Engineer: The target is RsfS, a ribosomal silencing factor from Alphaproteobacteria. The site spans strands, loops and helices, and the binder is a nanobody, with each chain numbered sequentially.

Target: MIPPSSTLADRVYAFLDENKALDIVKIDLEGKSAFADAMIVANGTSGRFVKNLADKLKEFFHKNGYTDIHIEGTTTCDWVLVDGHDVIVHLFRPEIRELYNLEKMWSADFKHVSEA

Starting nanobody: QVQLVESGGGVVQPGRSLRLSCAASGSISIIIEVGWYRQAPGKQRELVASIFNAGGSTNYADSVKGRFTISRDNSKNTMYLQMNSLKPEDTAVYYCYALALVSVNGPVGEVENYWGQGTQVTVSS

A model of the two together, with the target as the first chain:
């Protein structure tokens, strides 16, 4: 069966791309995460851009029939839009995303202890 | 590929505490989510606690809220579960897990679940 090509995550990805978000990555979590079915991470060029994009994304969810959208615009710039726990979106400024340094969080000591 | 090894289990009396450790080794991976599941004899594996790395959100099963605390030490590639005020109902094999981003191919990130072998916690008087 060929899906109509538009899961919620796919539509969110396309929306972010159309609105000039950078470095957009979609991560399928279905069946693997206790939190969500998908995670999308993207950057904006500035705090103003990220805030504006988060507002537009909330409107996008509303226009597509989703309610109870949470935006967590905390001091970490983690703009999380929750729609029934299916899709989590994180919008970052580039310097904040590098500060989290997700790639190195659990790998700092692996280079000295190599086991297959 | 990520290898996970639990430690810290044992036999304790009700009301006492244990701290479980989960050490990660192997290939470099970005960890999206870490946590603990447990399985008591004759029961299905259930979530105990987890951390979603981006943003640091935590999730606890209702049965352990206020008694258990999940934490991590990035410098040691280790996650911990502090279990206070243990009850006989906490008796189970505890498994740590990690959800890792194992590749990014253009706009697509791929993930894998990794599980430890389990450590026994027995709470009995």
């Amino acid at each position: 069966m060929i899906p109509p090509s538009s899961t919620l995550a796919d539509r969110v990805y396309a929306f972010l791309d159309e609105n000039k978000a950078l470095d957009i990555v979609k991560i399928d979590l279905e069946g693997k995460s206790a939190f969500a079915d998908a995670m999308i991470v993207a950057n904006g060029t500035s705090g103003r851009f990220v805030k504006n994009l988060a507002d537009k994304l909330k409107e996008f969810f509303h226009k597509n029939g989703y309610t109870d959208i949470h935006i967590e615009g905390t001091t970490t710039c983690d703009w999380v839009l929750v729609d029934g726990h299916d899709v989590i979106v994180h919008l970052f400024r580039p310097e904040i995303r590098e500060l989290y340094n997700l790639e190195k969080m659990w790998s700092a000591d692996f280079k000295h202890v190599s086991e297959a | 590929q990520v290898q996970l090894v639990e430690s810290g289990g044992g036999v304790v009396q009700p009301g006492r505490s244990l701290r479980l450790s989960c050490a990660a080794s192997g290939s470099i991976s970005i960890i999206i989510e870490v946590g603990w599941y447990r399985q008591a004899p004759g029961k299905q594996r259930e979530l105990v606690a987890s951390i979603f790395n981006a943003g640091g959100s935590t999730n606890y099963a209702d049965s352990v809220k206020g008694r258990f605390t999940i934490s991590r030490d990035n410098s040691k590639n280790t996650m911990y579960l502090q279990m206070n005020s243990l009850k006989p109902e906490d008796t189970a094999v505890y498994y740590c897990y990690a959800l890792a981003l194992v590749s990014v191919n253009g706009p697509v990130g791929e993930v894998e679940n990794y599980w430890g072998q389990g450590t026994q916690v027995t709470v009995s008087s």

Analyst: Every statement about binding rests on prediction, with structures and outcomes computed rather than measured. Each variant is compared with the baseline, the best design so far.

Engineer: What does S29T+E33M+G55V+L101A do?

Analyst: It is predicted to be very harmful, so the starting design stays. Binder Glu33 originally hydrogen-bonds to target Ser33 and the Ala34 backbone, which methionine is poorly suited to do. The variant has no reliable modelled placement, however, so the cause is uncertain.

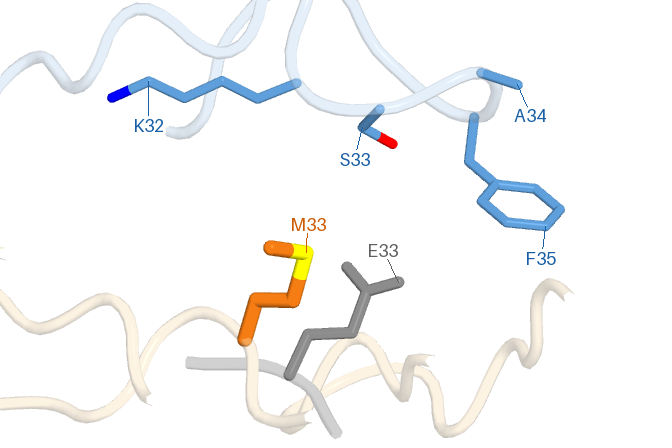
E33M near target Ser33, Ala34 and Phe35, with the old side chain gray, the new one orange and target residues blue. The close-ups each come from a single predicted structure, whose polar contacts are dashed; a bond that most other predictions lack is treated as absent in the text.

Engineer: And I30K+L101I?

Analyst: That pair is computed to be favorable and becomes the baseline. Binder Ile101 keeps leucine's contact with target Ile27 and also reaches Leu102, while Lys30 largely gives up packing against target Glu103. A better hydrophobic fit at 101 is plausible, though neither mutation is isolated.

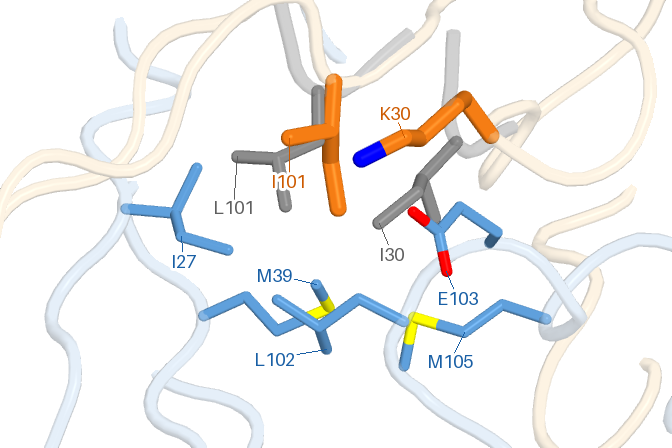
L101I and I30K with target Ile27, Leu102 and Glu103.

Engineer: What about K30G+F52Y?

Analyst: It is predicted to be very helpful, and both mutations carry forward. Binder Tyr52 still lies against target Phe35 and Ile88, trades Met39 for Leu81 and His90, and hydrogen-bonds to that histidine. Its hydroxyl seems to suit a polar spot in a greasy patch. Glycine's flexibility may also matter, since neighboring Ser29 gains a backbone hydrogen bond with target Trp106.

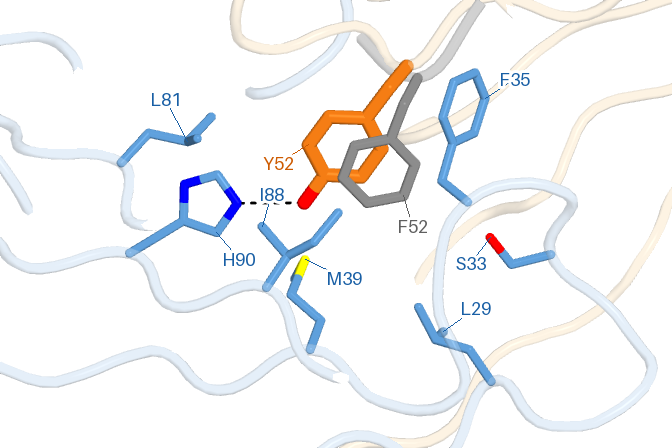
F52Y among target Phe35, Leu81, Ile88 and His90.

Engineer: How does E33A+G55E fare?

Analyst: This variant is computed to be strongly unfavorable and is dropped. Binder Ala33 loses glutamate's hold on the target's Ser33 to Phe35 loop. Binder Glu55 reaches target Leu81 but brings negative charge near Glu72 and Asp83, so lost hydrogen bonds and repulsion could both contribute.

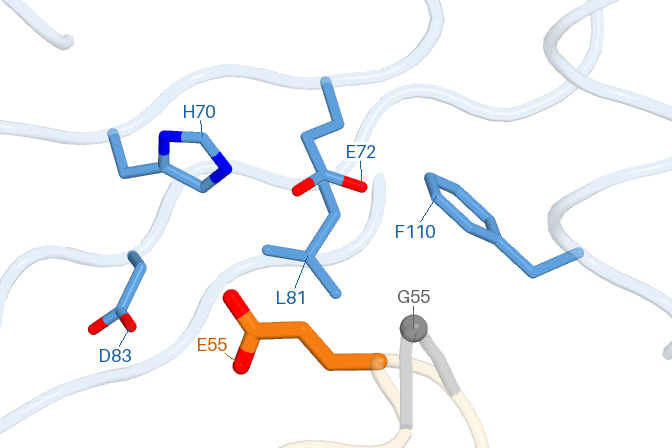
G55E beside target Glu72, Leu81 and Asp83.

Engineer: What happens with L99S+I101N?

Analyst: The pair is predicted to be very harmful, and the baseline stands. Binder Leu99 rests against target Lys32 and Ser33, whereas serine only grazes Lys32. Binder Asn101 keeps target Ile27 but loses Leu102. These polar replacements probably cover the surface less well.

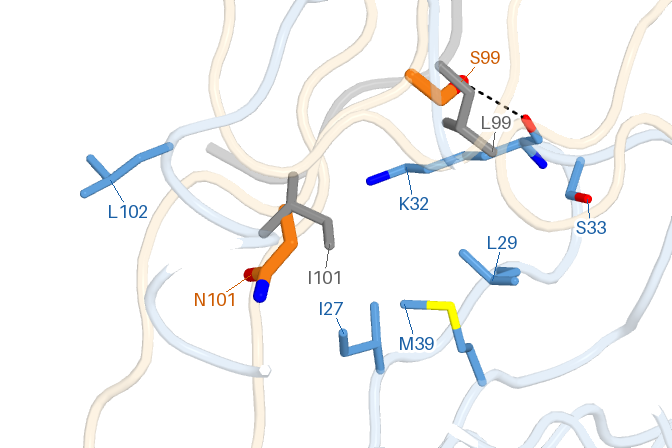
I101N and L99S with target Ile27, Lys32, Ser33 and Leu102.

Engineer: And Y97E+L99F?

Analyst: That is computed to be unfavorable, so neither stays. Binder Phe99 keeps leucine's partners, while Glu97 loses tyrosine's faint contact with target Lys32 and Ala34. Binder Asn59 also loses its hydrogen bond to Ala34, suggesting a disturbed fit along that loop.

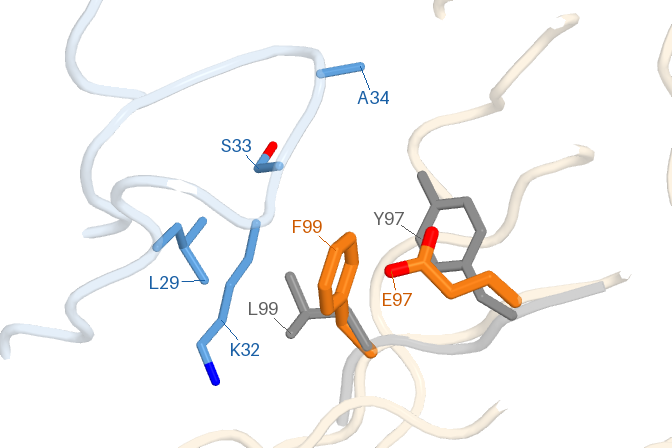
L99F and Y97E near target Lys32, Ser33 and Ala34.

Engineer: What comes of S50I+N59A?

Analyst: It is predicted to be harmful and is set aside. Both positions still touch target Phe35, and binder Ile50 adds target Ala34, but Ala59 cannot make asparagine's hydrogen bond to the Ala34 backbone. The binder's first recognition loop, CDR1, also loses backbone bonds to target Met105 and Trp106, which may outweigh the added packing.

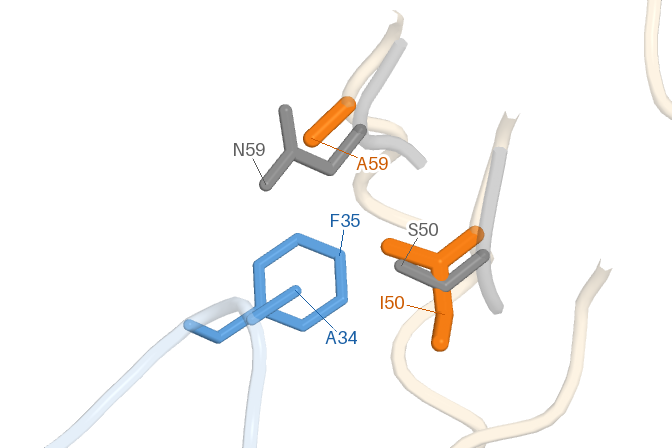
S50I and N59A beside target Ala34 and Phe35.

Engineer: How about N53L+G55N+V102T+N113S?

Analyst: Together they are computed to be favorable, giving a new baseline. Where glycine hardly made contact, binder Asn55 hydrogen-bonds to target Glu72 and sits against Leu81 and Phe110. A neutral amide plausibly suits that acidic edge. Binder Leu53 remains on target Trp106, Thr102 just brushes target Glu103, and Ser113 loosens contact with target Lys32. No single mutation can take the credit.

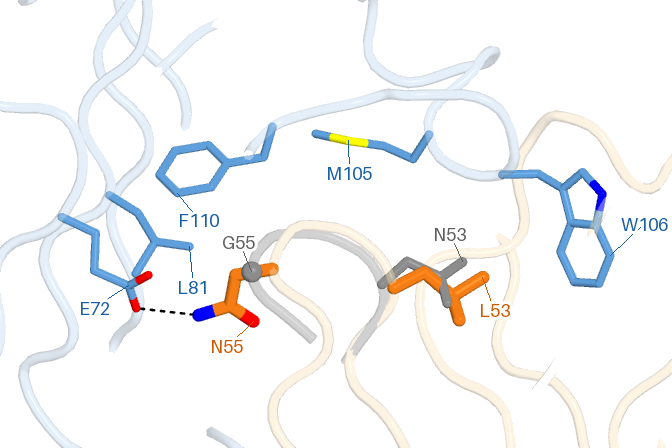
G55N and N53L with target Glu72, Leu81, Trp106 and Phe110.

Engineer: What does A54D+G106K+G109V+S113D do?

Analyst: It is predicted to be very harmful and is discarded. Binder Asp54 gains hydrogen bonds to target His90 and Tyr100. However, binder Val109 loses glycine's backbone pairing with target Lys26, and binder Lys106 approaches the similarly charged target Arg97. Disruption of this loop, CDR3, may cost more than the new bonds return.

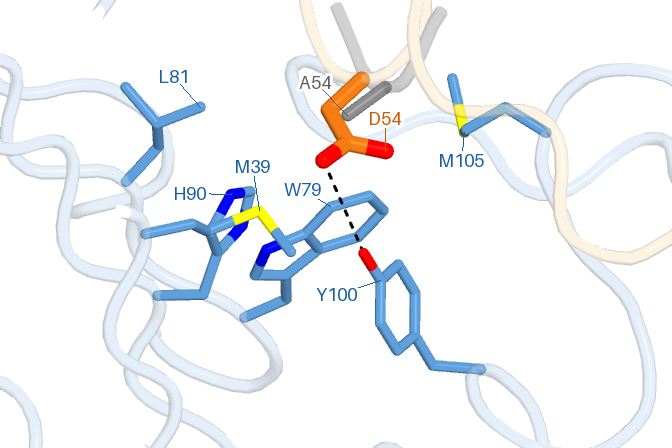
A54D among target Trp79, His90 and Tyr100.

Engineer: And L53V+Y97F+L99H+I101W?

Analyst: The set is computed to be unfavorable, leaving the baseline in place. Binder His99 bonds to the target Lys32 backbone but leaves Ser33, and binder Trp101 exchanges target Leu102 for Met39 and Val41. The nanobody shifts, perhaps to accommodate the bulky ring, and its Ser29 loses backbone bonds to target Met105 and Trp106.

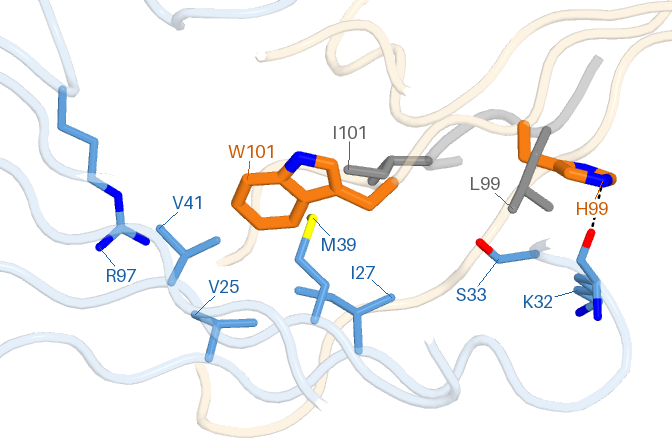
I101W and L99H with target Ile27, Lys32, Met39 and Val41.

Engineer: What about I28L+N55L+S57A+P107T?

Analyst: This one is predicted to be harmful and is not kept. Binder Leu55 retains target Leu81 but loses Phe110 and the hydrogen bond to Glu72, a possible cause. Binder Leu28 and Thr107 preserve their positions' contacts, and Ala57 settles against target Phe35, but CDR1 again loses backbone bonds.

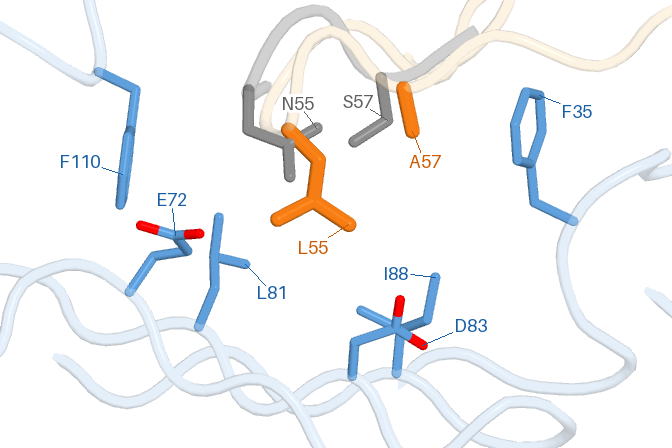
N55L and S57A near target Phe35, Glu72, Leu81 and Phe110.

Engineer: How does I28Y+E33Q+Y52I+P107V turn out?

Analyst: It is computed to be strongly unfavorable, so nothing carries forward. Isoleucine at binder position 52 lacks the ring and hydroxyl that meet target His90, and Gln33 removes a charge beside target Ser33. Without a dependable model of the complex, these remain guesses at the cause.

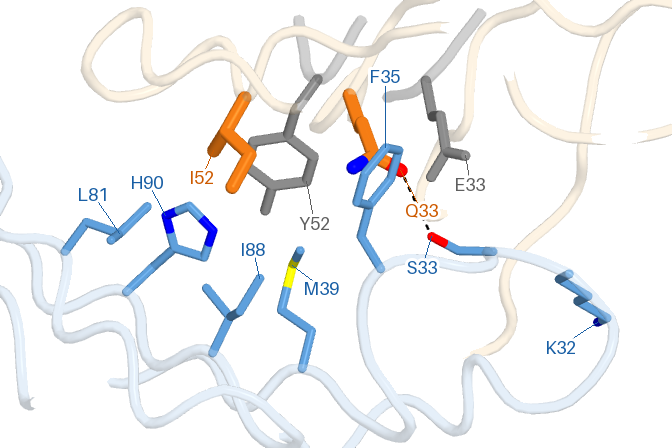
Y52I and E33Q with target Ser33, Phe35, Ile88 and His90.

Engineer: And G30R+E33T?

Analyst: The pair is predicted to be harmful, and the baseline holds. Binder Arg30 leans on target Glu103 but loses glycine's backbone bond to it. Binder Thr33 keeps target Phe35 without bonding to Ser33 or Ala34, probably because it is too short.

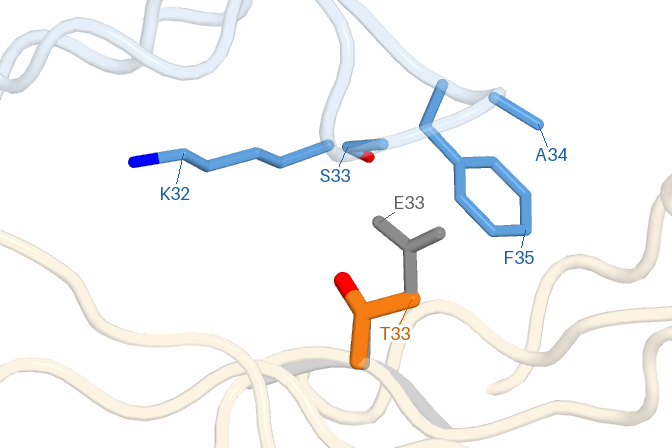
E33T beside target Ser33, Ala34 and Phe35.

Engineer: What happens with I32V+E33F+S50T+N55R?

Analyst: That variant is computed to be strongly unfavorable and is dropped. No trustworthy arrangement emerges, so its contacts cannot explain the result. Chemically, binder Phe33 cannot reproduce glutamate's hydrogen bonds, and Arg55 may be too long for asparagine's place beside target Glu72, despite its complementary charge.

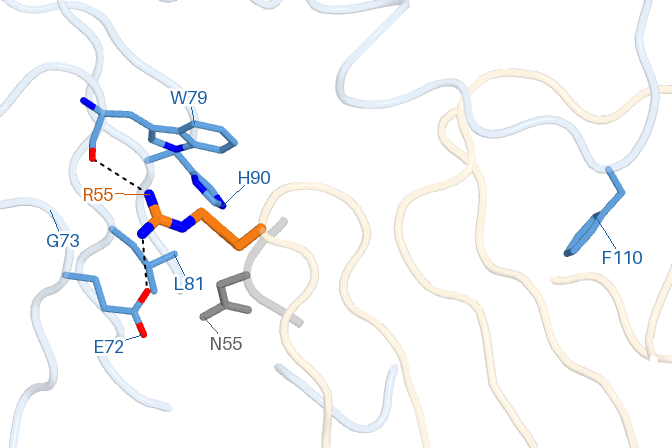
N55R near target Glu72, Leu81 and Phe110.

Engineer: How about I31V+I32L+V111I+S113L?

Analyst: It is predicted to be harmful, so the baseline remains. Binder Val31 loses the backbone bond with target Trp106, Leu32 loses target Met105, and Ile111 loses target Ile27 and the hydrogen bond to Lys32. Binder Ile111 and Leu113 do pack against that lysine, but exact shape appears to matter more than added hydrophobic surface.

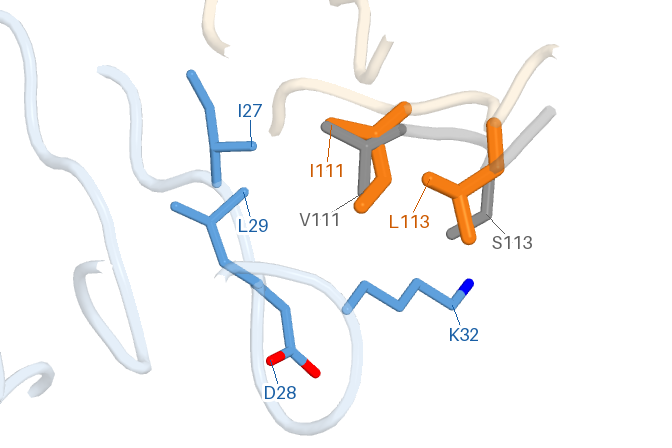
V111I and S113L with target Ile27, Leu29 and Lys32.

Engineer: Which design is best overall?

Analyst: The one carrying I30G+F52Y+N53L+G55N+L101I+V102T+N113S, which is computed to be far more favorable than the start.

Final nanobody: QVQLVESGGGVVQPGRSLRLSCAASGSISGIIEVGWYRQAPGKQRELVASIYLANGSTNYADSVKGRFTISRDNSKNTMYLQMNSLKPEDTAVYYCYALAITSVNGPVGEVESYWGQGTQVTVSS

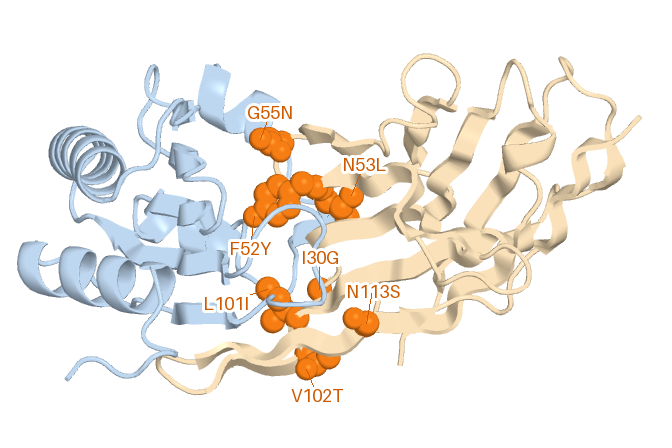
The final complex, with the target pale blue, the binder pale orange and side chains that differ from the start as orange spheres.

Engineer: What does this target want from a binder?

Analyst: The predictions favor well-placed hydrogen bonds amid hydrophobic packing. On the binder, that means Glu33 for target Ser33 and Ala34, Tyr52 for target Phe35 and His90, Asn55 for target Glu72, and Asn59 for the target Ala34 backbone. Medium aliphatic side chains at binder positions 99, 101 and 111 cover target Ile27, Leu29, Lys32 and Leu102.

They also favor backbone pairing: binder Ser29 to Ile31 along target Glu103, Met105 and Trp106, and binder Pro107 and Gly109 with target Lys26. They disfavor variants that replace binder Glu33 or Leu99, put like charges together, or gain packing at the expense of backbone bonds. Because the mutations come in groups, each single-position preference is an inference.